The target is a DNA-binding helix-turn-helix protein from Christensenella: MNRIRDLRQKNHLTQEELGRLLNVQKSAISKYETGKIPLTDETIRQMTKIFGVSADYLLGLDSAPERSYWETRLAALKDDSLRDLEKYIELLELRDRQAKSSPDKKYGASNTFASQKKSAL

The starting antibody Fv, with heavy (HC) and light (LC) chains each numbered sequentially, is: VH: QVQLQQSGPEDVKPGASVKISCKASGYSFTKYKFHMNWVKQSPGKGLEWLAHIIPRGFTMYNPSLKSRATLTVDKSSSTVYLELRSLTSEDSSVYYCARPGQDEDVFGFEYWGQGTTVTVSS VL: DIVMTQTPSSLPVSLGDQASISCRSSQSLVDSYGNNGLEWYLQKPGQSPKLLIYKASNRASGVPDRFSGSGSGTDFTLKISRVEAEDLGIYYCFQSIQAPKTFGAGTKLELK

Predicted starting complex, target first:
Amino acid sequence: MNRIRDLRQKNHLTQEELGRLLNVQKSAISKYETGKIPLTDETIRQMTKIFGVSADYLLGLDSAPERSYWETRLAALKDDSLRDLEKYIELLELRDRQAKSSPDKKYGASNTFASQKKSAL
Amino acid sequence: QVQLQQSGPEDVKPGASVKISCKASGYSFTKYKFHMNWVKQSPGKGLEWLAHIIPRGFTMYNPSLKSRATLTVDKSSSTVYLELRSLTSEDSSVYYCARPGQDEDVFGFEYWGQGTTVTVSS
Amino acid sequence: DIVMTQTPSSLPVSLGDQASISCRSSQSLVDSYGNNGLEWYLQKPGQSPKLLIYKASNRASGVPDRFSGSGSGTDFTLKISRVEAEDLGIYYCFQSIQAPKTFGAGTKLELK
Repeated sequence: MNRIRDLRQKNHLTQEELGRLLNVQKSAISKYETGKIPLTDETIRQMTKIFGVSADYLLGLDSAPERSYWETRLAALKDDSLRDLEKYIELLELRDRQAKSSPDKKYGASNTFASQKKSAL
Repeated sequence: QVQLQQSGPEDVKPGASVKISCKASGYSFTKYKFHMNWVKQSPGKGLEWLAHIIPRGFTMYNPSLKSRATLTVDKSSSTVYLELRSLTSEDSSVYYCARPGQDEDVFGFEYWGQGTTVTVSS
Repeated sequence: DIVMTQTPSSLPVSLGDQASISCRSSQSLVDSYGNNGLEWYLQKPGQSPKLLIYKASNRASGVPDRFSGSGSGTDFTLKISRVEAEDLGIYYCFQSIQAPKTFGAGTKLELK
């Protein structure tokens, strides 16, 4: 069972409105939603773009939520905050690579937790 | 509680452009994404649906706008903008933003802004 | 475009009267699931419109049960069983099944 109707209703789109976005008649939307006609790869690509979901989720092949907890939280951030978050993620990734190379030692100014003896941490 | 706050009144000359804002506030706004409709009310002429923007930024416009309008979203401020270009006296109206609520089954506009008066005068 | 025709354009009433407002669409508003894409809004003087009825017959949250919507396809009716002073204003029907979405011209409910 595909999730086309569920995703359309979550976005408060009528079948006619979704049809206009896909350049098809509303009757085709009805048939897509009930599985009476197959989806082309182009139609799948368009729908994933419109709804912001994976093809697997759209087709009902993945039971993951339409939007994860983290996707929702990130979508609420301003562009400046997202830019800062990306920089912080890069720093954490660098720290984690260094920790993997030296498992017993942990240091860092901004992303380091320097404490010592066996310590690194 | 979702609220829609629109920008203040605009007095402009024919041929100018205006950009009206609709800022959403409320605890669950991110669940709606930036789904927003715009409705025009001219004196004595009732209500006219103008346009909507849905999540992911897709837009649909009433042909009556003659391609003179653009909807945009600033996600960082939870604000939707309606830009109207090449204004004439016929554009003098109150402009409302309006949207559905959280209930997926209710497509009706449960939330309305307070309206923005645009006056186009020579 | 779907044309929405409201009658009457003005409806004078006394408080406590029953009121009935008609809306007719130029095309069927029924979707493939049997739902009617018809809504009723009330605009009180000096206020934004307020949703009263969705899907032709369902009351929106907080709308008193003296309001009822009925009809299907192309012919719809809003009834107010006992008009109160707070019900005065302009009533609009609205179709959202096909873009451009369209309003009726409105019915002014006013005191005699």

All structures and outcomes here are computed predictions, untested by experiment.

What does HC E104S/LC P100R do, given that HC Glu104 in CDR-H3 lies against target Lys10, near the like-charged Asp6, and LC Pro100 in CDR-L3 makes no steady contact?

It is predicted to weaken binding greatly compared with the starting design, which remains the running best. The variant has no reliable pose, so contacts cannot explain the loss or assign it to either mutation.

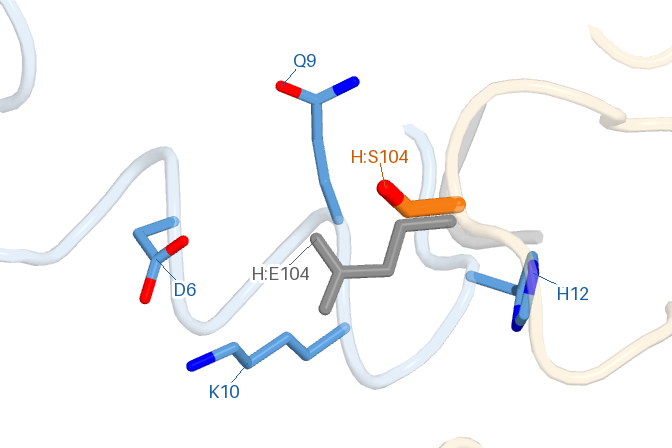
HC E104S is overlaid on the earlier pose near target Asp6, Gln9, Lys10 and His12, with the old side chain gray, the new one orange and target residues blue. Throughout, dashed lines are the polar contacts of just the one model drawn; the description keeps to bonds found in a majority of the models.

HC Arg56 in CDR-H2 rests on target Gly52. What follows from HC R56N?

Expected affinity drops sharply, and the mutation is discarded. No dependable pose emerges, though the shorter, neutral asparagine may lack arginine's reach to this target loop.

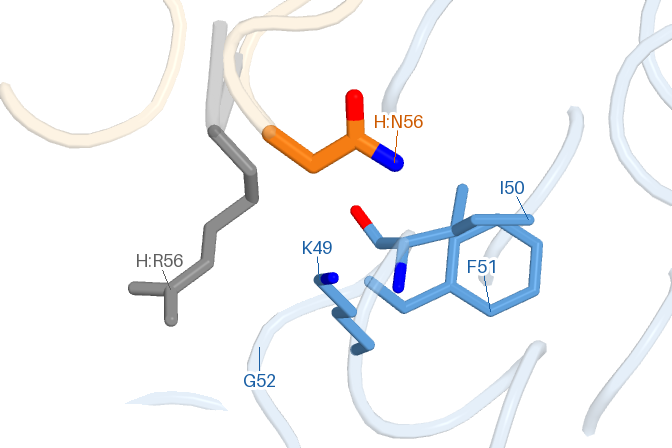
HC R56N is overlaid on the earlier pose beside target residues Lys49 to Gly52.

How does LC S32N/K101H fare, when LC Ser32 in CDR-L1 hydrogen-bonds to target Gln15 and Ser30, and LC Lys101 in CDR-L3 forms a salt bridge with target Glu17?

Much weaker binding is predicted, and the pair is dropped. The pose is uncertain. A mostly neutral histidine would probably forfeit the salt bridge, and asparagine may fit serine's partners poorly.

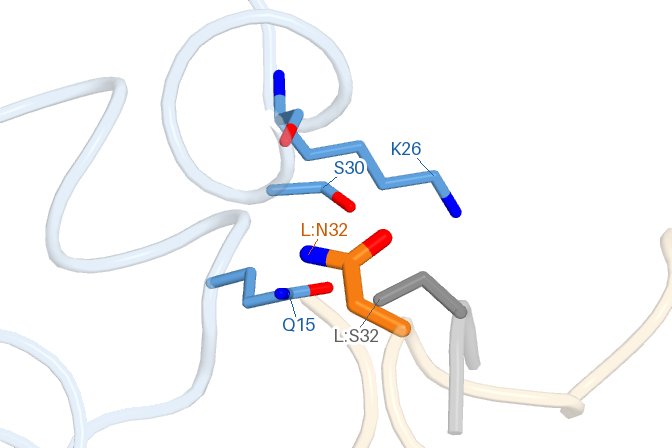
LC S32N is overlaid on the earlier pose near target Gln15, Lys26 and Ser30.

HC Lys31 in CDR-H1 has no lasting target contact. What is the effect of HC K31I?

It is predicted to strengthen binding, and the variant becomes the running best. The isoleucine makes no steady contact either, so the interface does not explain the gain.

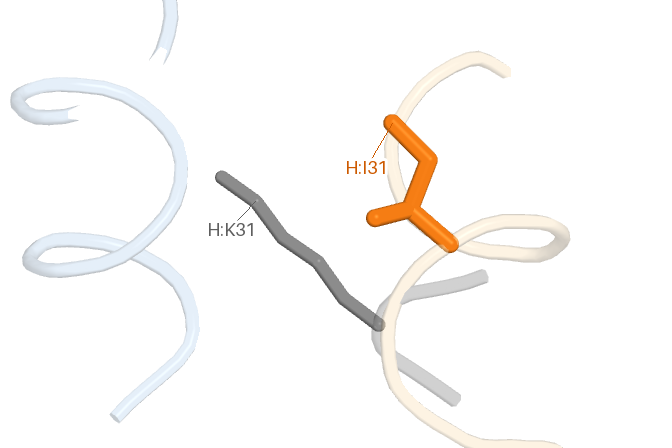
HC K31I is shown with no target residue close enough to draw.

In CDR-L3, LC Ile97 grazes target Thr14 and Glu16, while the LC Ala99 backbone hydrogen-bonds to target Glu16 and Arg20. What comes of LC I97D/A99L?

The pair is expected to enhance affinity and is carried forward. LC Asp97 forms a salt bridge with target Lys26, LC Leu99 packs against target Glu16, Glu17 and Arg20, and HC Met60 gains contact with target Leu21. Either the charge pairing or the added packing could be responsible.

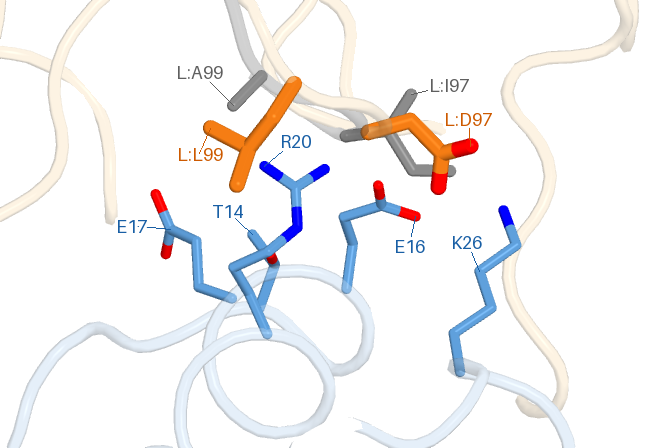
LC I97D/A99L is shown with target Thr14, Glu16, Glu17, Arg20 and Lys26.

What happens with HC D105N/LC S32H, where HC Asp105 in CDR-H3 only brushes target Gln9 and LC Ser32 bonds to target Gln15 and Ser30?

Predicted binding weakens, so the running best stands. HC Asn105 still brushes Gln9, and HC His52 gains a hydrogen bond to target Glu17. LC His32, however, merely leans on Ser30, and losing both of serine's hydrogen bonds is the likely cost.

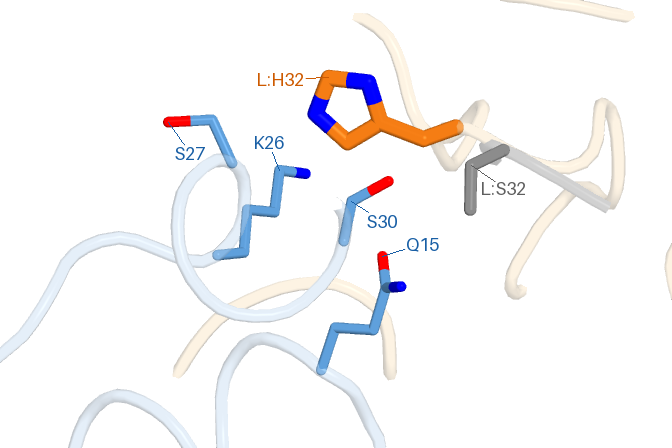
LC S32H is shown with target Gln15, Lys26, Ser27 and Ser30.

HC Met60 in CDR-H2 packs against target Glu17 and Leu21, and LC Tyr33 in CDR-L1 touches target Arg5 and hydrogen-bonds to target Glu33. What does HC M60K/LC Y33F do?

It is expected to reduce affinity greatly and is rejected. In a different pose, HC Lys60 forms a salt bridge with Glu17 and LC Phe33 lies against target Asp6. The new charge pair apparently cannot make up for the lost Leu21 packing and tyrosine hydroxyl.

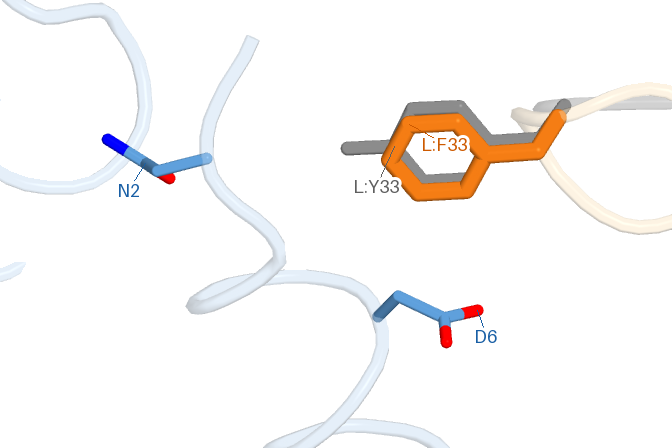
LC Y33F is shown near target Asn2 and Asp6, with the old binder overlaid on the new pose.

HC Arg56 now bonds to the backbone of target Lys49 and contacts Phe51 and Gly52, while HC Phe107 in CDR-H3 covers target Gln9, His12, Leu13 and Thr14. How does HC R56N/F107S compare?

It is predicted to weaken binding and is not kept. HC Asn56 bonds to the backbone of target Lys49 and Ile50, but HC Ser107 has no steady contact. HC Asp103 and Val106 lose their backbone bonds to target His12, while HC Gly101 gains one. Losing the ring probably loosens CDR-H3, although HC R56N was already unfavorable alone.

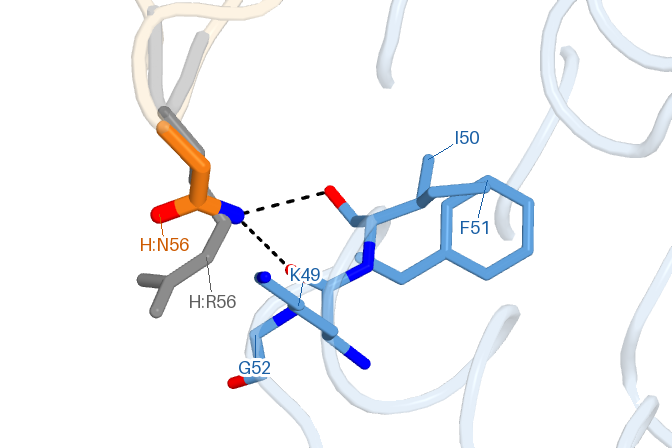
HC R56N is shown with target Lys49, Ile50, Phe51 and Gly52.

LC Leu99 lies against target Glu16, Glu17 and Arg20. Where does LC L99S leave the design?

Predicted affinity is about the same, and leucine stays. Serine hydrogen-bonds to Glu16, makes backbone bonds to Glu16 and Arg20, and touches Arg20. Polar contacts may offset the lost packing, or the earlier gain may owe more to LC Asp97.

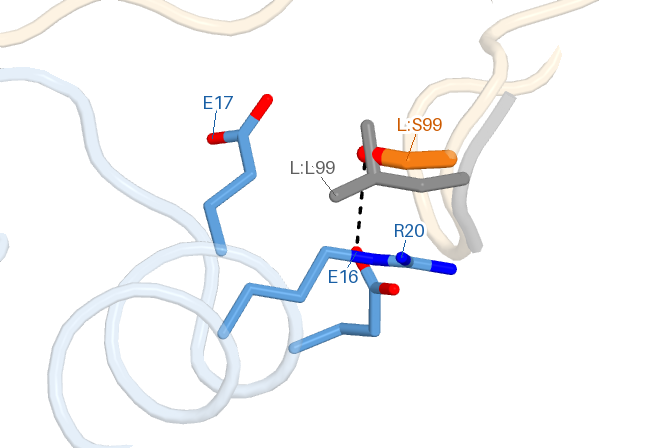
LC L99S is shown with target Glu16, Glu17 and Arg20.

What results from HC T30I/F58Y, when HC Thr30 in CDR-H1 has no steady partner and HC Phe58 in CDR-H2 sits on target Leu21, Lys49 and Ile50?

Stronger binding is predicted, making this the running best. HC Ile30 has no steady partner either, and HC Tyr58 keeps Leu21 and Ile50 but not Lys49. An aromatic ring seems to suit these nonpolar residues, but the contacts do not account for the improvement.

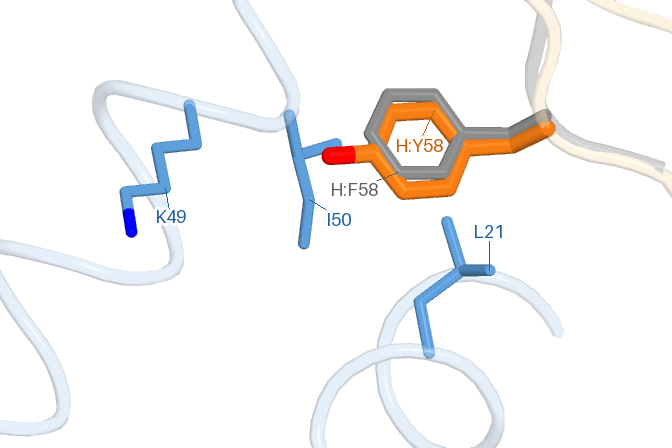
HC F58Y is shown with target Leu21, Lys49 and Ile50, with the old binder overlaid on the new pose.

HC Pro55 in CDR-H2 skims target Asn11 and Ile50, and HC Phe107 spans target Gln9 and His12 to Thr14. What does HC P55L/F107L bring?

The variant is expected to reduce affinity and is set aside. HC Leu55 packs against target Asn11 and Leu13, but HC Leu107 reaches only His12. The backbone bond to His12 from HC Val106 gives way to one from HC Gly101, HC His52 bonds to target Glu17, and HC Arg56 leaves target Phe51. Leucine probably cannot replace the broad ring at HC position 107.

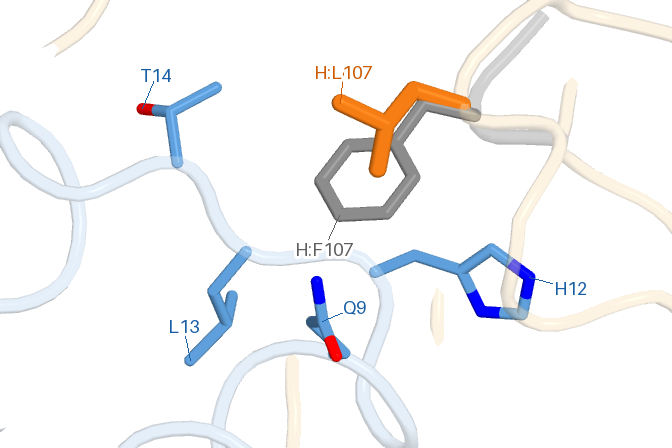
HC F107L is shown with target Gln9, His12, Leu13 and Thr14.

How does HC G26Y/M60E perform, given that HC Gly26 in CDR-H1 makes no steady contact and HC Met60 touches target Glu17, Arg20 and Leu21?

A large loss of affinity is predicted, and neither mutation is kept. HC Tyr26 meets target Arg83, while HC Glu60 forms a salt bridge with Arg20 but leaves Glu17 and Leu21. HC His35 gains a bond to the target His12 backbone, and LC Leu99 loses its backbone bond to target Glu16. As with lysine, charge at HC position 60 may be a poor trade for nonpolar packing, though replacing the flexible glycine could also matter.

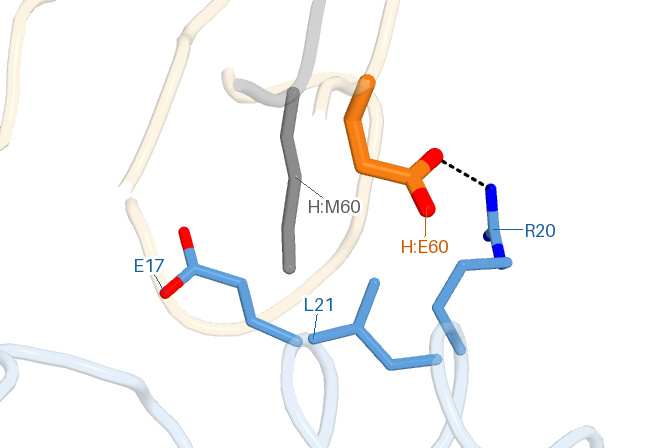
HC M60E is shown with target Glu17, Arg20 and Leu21.

HC Asp105 sits at the edge of target Gln9, and LC Tyr33 engages target Arg5 and Glu33. What is the effect of HC D105S/LC Y33I?

Predicted binding is weaker, leaving the running best in place. HC Ser105 has no steady contact, and LC Ile33 keeps Arg5 but cannot hydrogen-bond to Glu33. As with phenylalanine, the missing hydroxyl is a plausible cause.

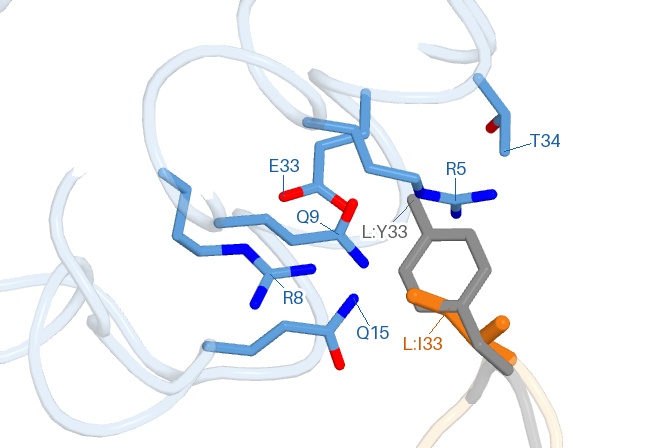
LC Y33I is shown with target Arg5, Arg8, Gln9, Gln15, Glu33 and Thr34.

What about HC Y32N/D105N, where HC Tyr32 in CDR-H1 has no regular partner and HC Asp105 just reaches target Gln9?

Expected affinity barely changes, and the pair is not adopted. HC Asn32 remains unpartnered and HC Asn105 still grazes Gln9, while LC Gln98 and the LC Leu99 backbone lose their hold on target Glu16. This tolerance suggests that LC S32H caused the earlier loss when paired with HC D105N.

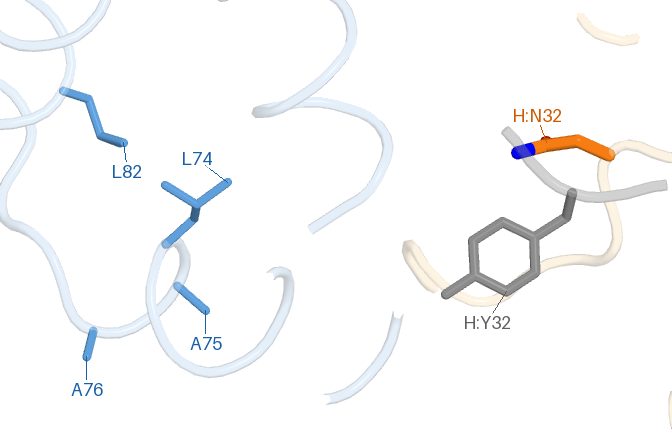
HC Y32N is shown with target Leu74, Ala75, Ala76 and Leu82.

HC Met60 lies across target Glu17, Arg20 and Leu21, and LC Gly37 in CDR-L1 makes no steady contact. What does HC M60L/LC G37L do?

It is predicted to strengthen binding and becomes the running best. The pose shifts, with HC Leu60 keeping all three partners and LC Leu37 grazing target Thr14. HC His35 packs against target Asn11, HC Tyr58 regains target Lys49, and HC His52 trades packing on Glu17 for a hydrogen bond. LC Gln98 and the LC Leu99 backbone let go of target Glu16. Staying nonpolar at HC position 60 probably suits Leu21, but either mutation could drive the gain.

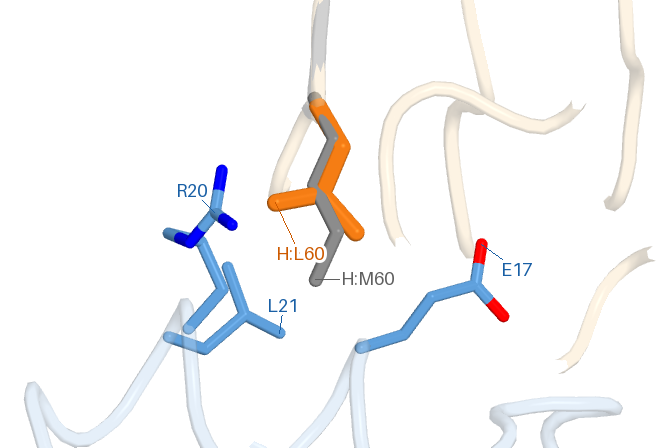
HC M60L is shown with target Glu17, Arg20 and Leu21, with the old binder overlaid on the new pose.

HC Pro55 now has only a glancing contact with target Asn11. What follows from HC P55N?

Binding is predicted to stay much the same, so proline remains. The pose shifts and asparagine finds no steady partner, suggesting that this position contributes little.

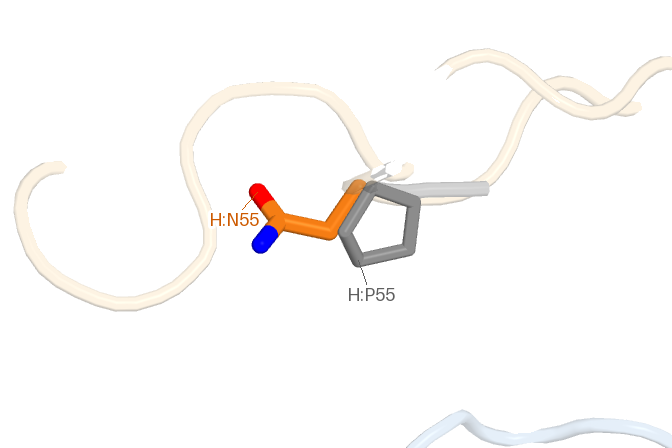
HC P55N is shown with the old binder overlaid on the new pose and no target residue close enough to draw.

The best design overall carries HC T30I/K31I/F58Y/M60L and LC G37L/I97D/A99L. It has a confidently modelled interface and is predicted to bind far more strongly than the starting design: VH: QVQLQQSGPEDVKPGASVKISCKASGYSFIIYKFHMNWVKQSPGKGLEWLAHIIPRGYTLYNPSLKSRATLTVDKSSSTVYLELRSLTSEDSSVYYCARPGQDEDVFGFEYWGQGTTVTVSS VL: DIVMTQTPSSLPVSLGDQASISCRSSQSLVDSYGNNLLEWYLQKPGQSPKLLIYKASNRASGVPDRFSGSGSGTDFTLKISRVEAEDLGIYYCFQSDQLPKTFGAGTKLELK

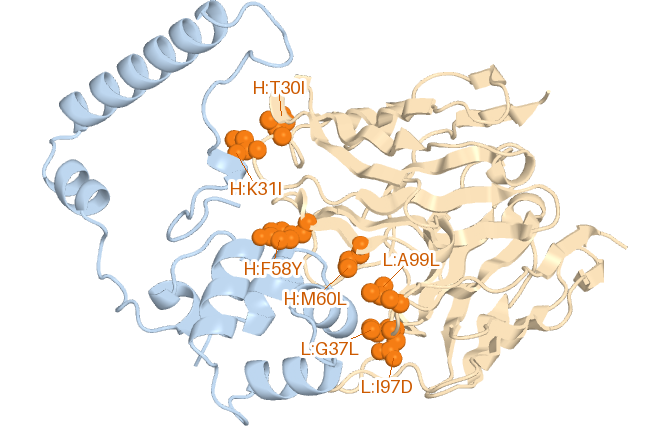
The final complex is shown with the target pale blue, the binder pale orange and the mutated side chains as orange spheres.

The predictions favor a broad aromatic ring at HC Phe107 over target Gln9 and His12 to Thr14, with the CDR-H3 backbone bonding to His12. In CDR-H2, they favor the long HC Arg56 by target Lys49 to Gly52, an aromatic HC Tyr58 on target Leu21 and Ile50, and a nonpolar HC Leu60 across target Glu17, Arg20 and Leu21.

Among polar contacts, the favored design uses a small hydroxyl at LC Ser32 for target Gln15 and Ser30, and the LC Tyr33 hydroxyl for target Glu33. Its salt bridges join LC Asp97 to target Lys26, LC Lys101 to target Glu17, and HC Glu104 to target Lys10. LC position 99 accepts leucine or serine, and HC positions 55 and 105 tolerate asparagine. Isoleucine at HC position 31 helps for reasons the contacts do not reveal.

The predictions argue against shortening HC Arg56 to asparagine. Less directly, since these mutations came in pairs, they also disfavor a charge at HC position 60, a smaller residue at HC position 107, a bulkier one at LC position 32, and losing the hydroxyl of LC Tyr33.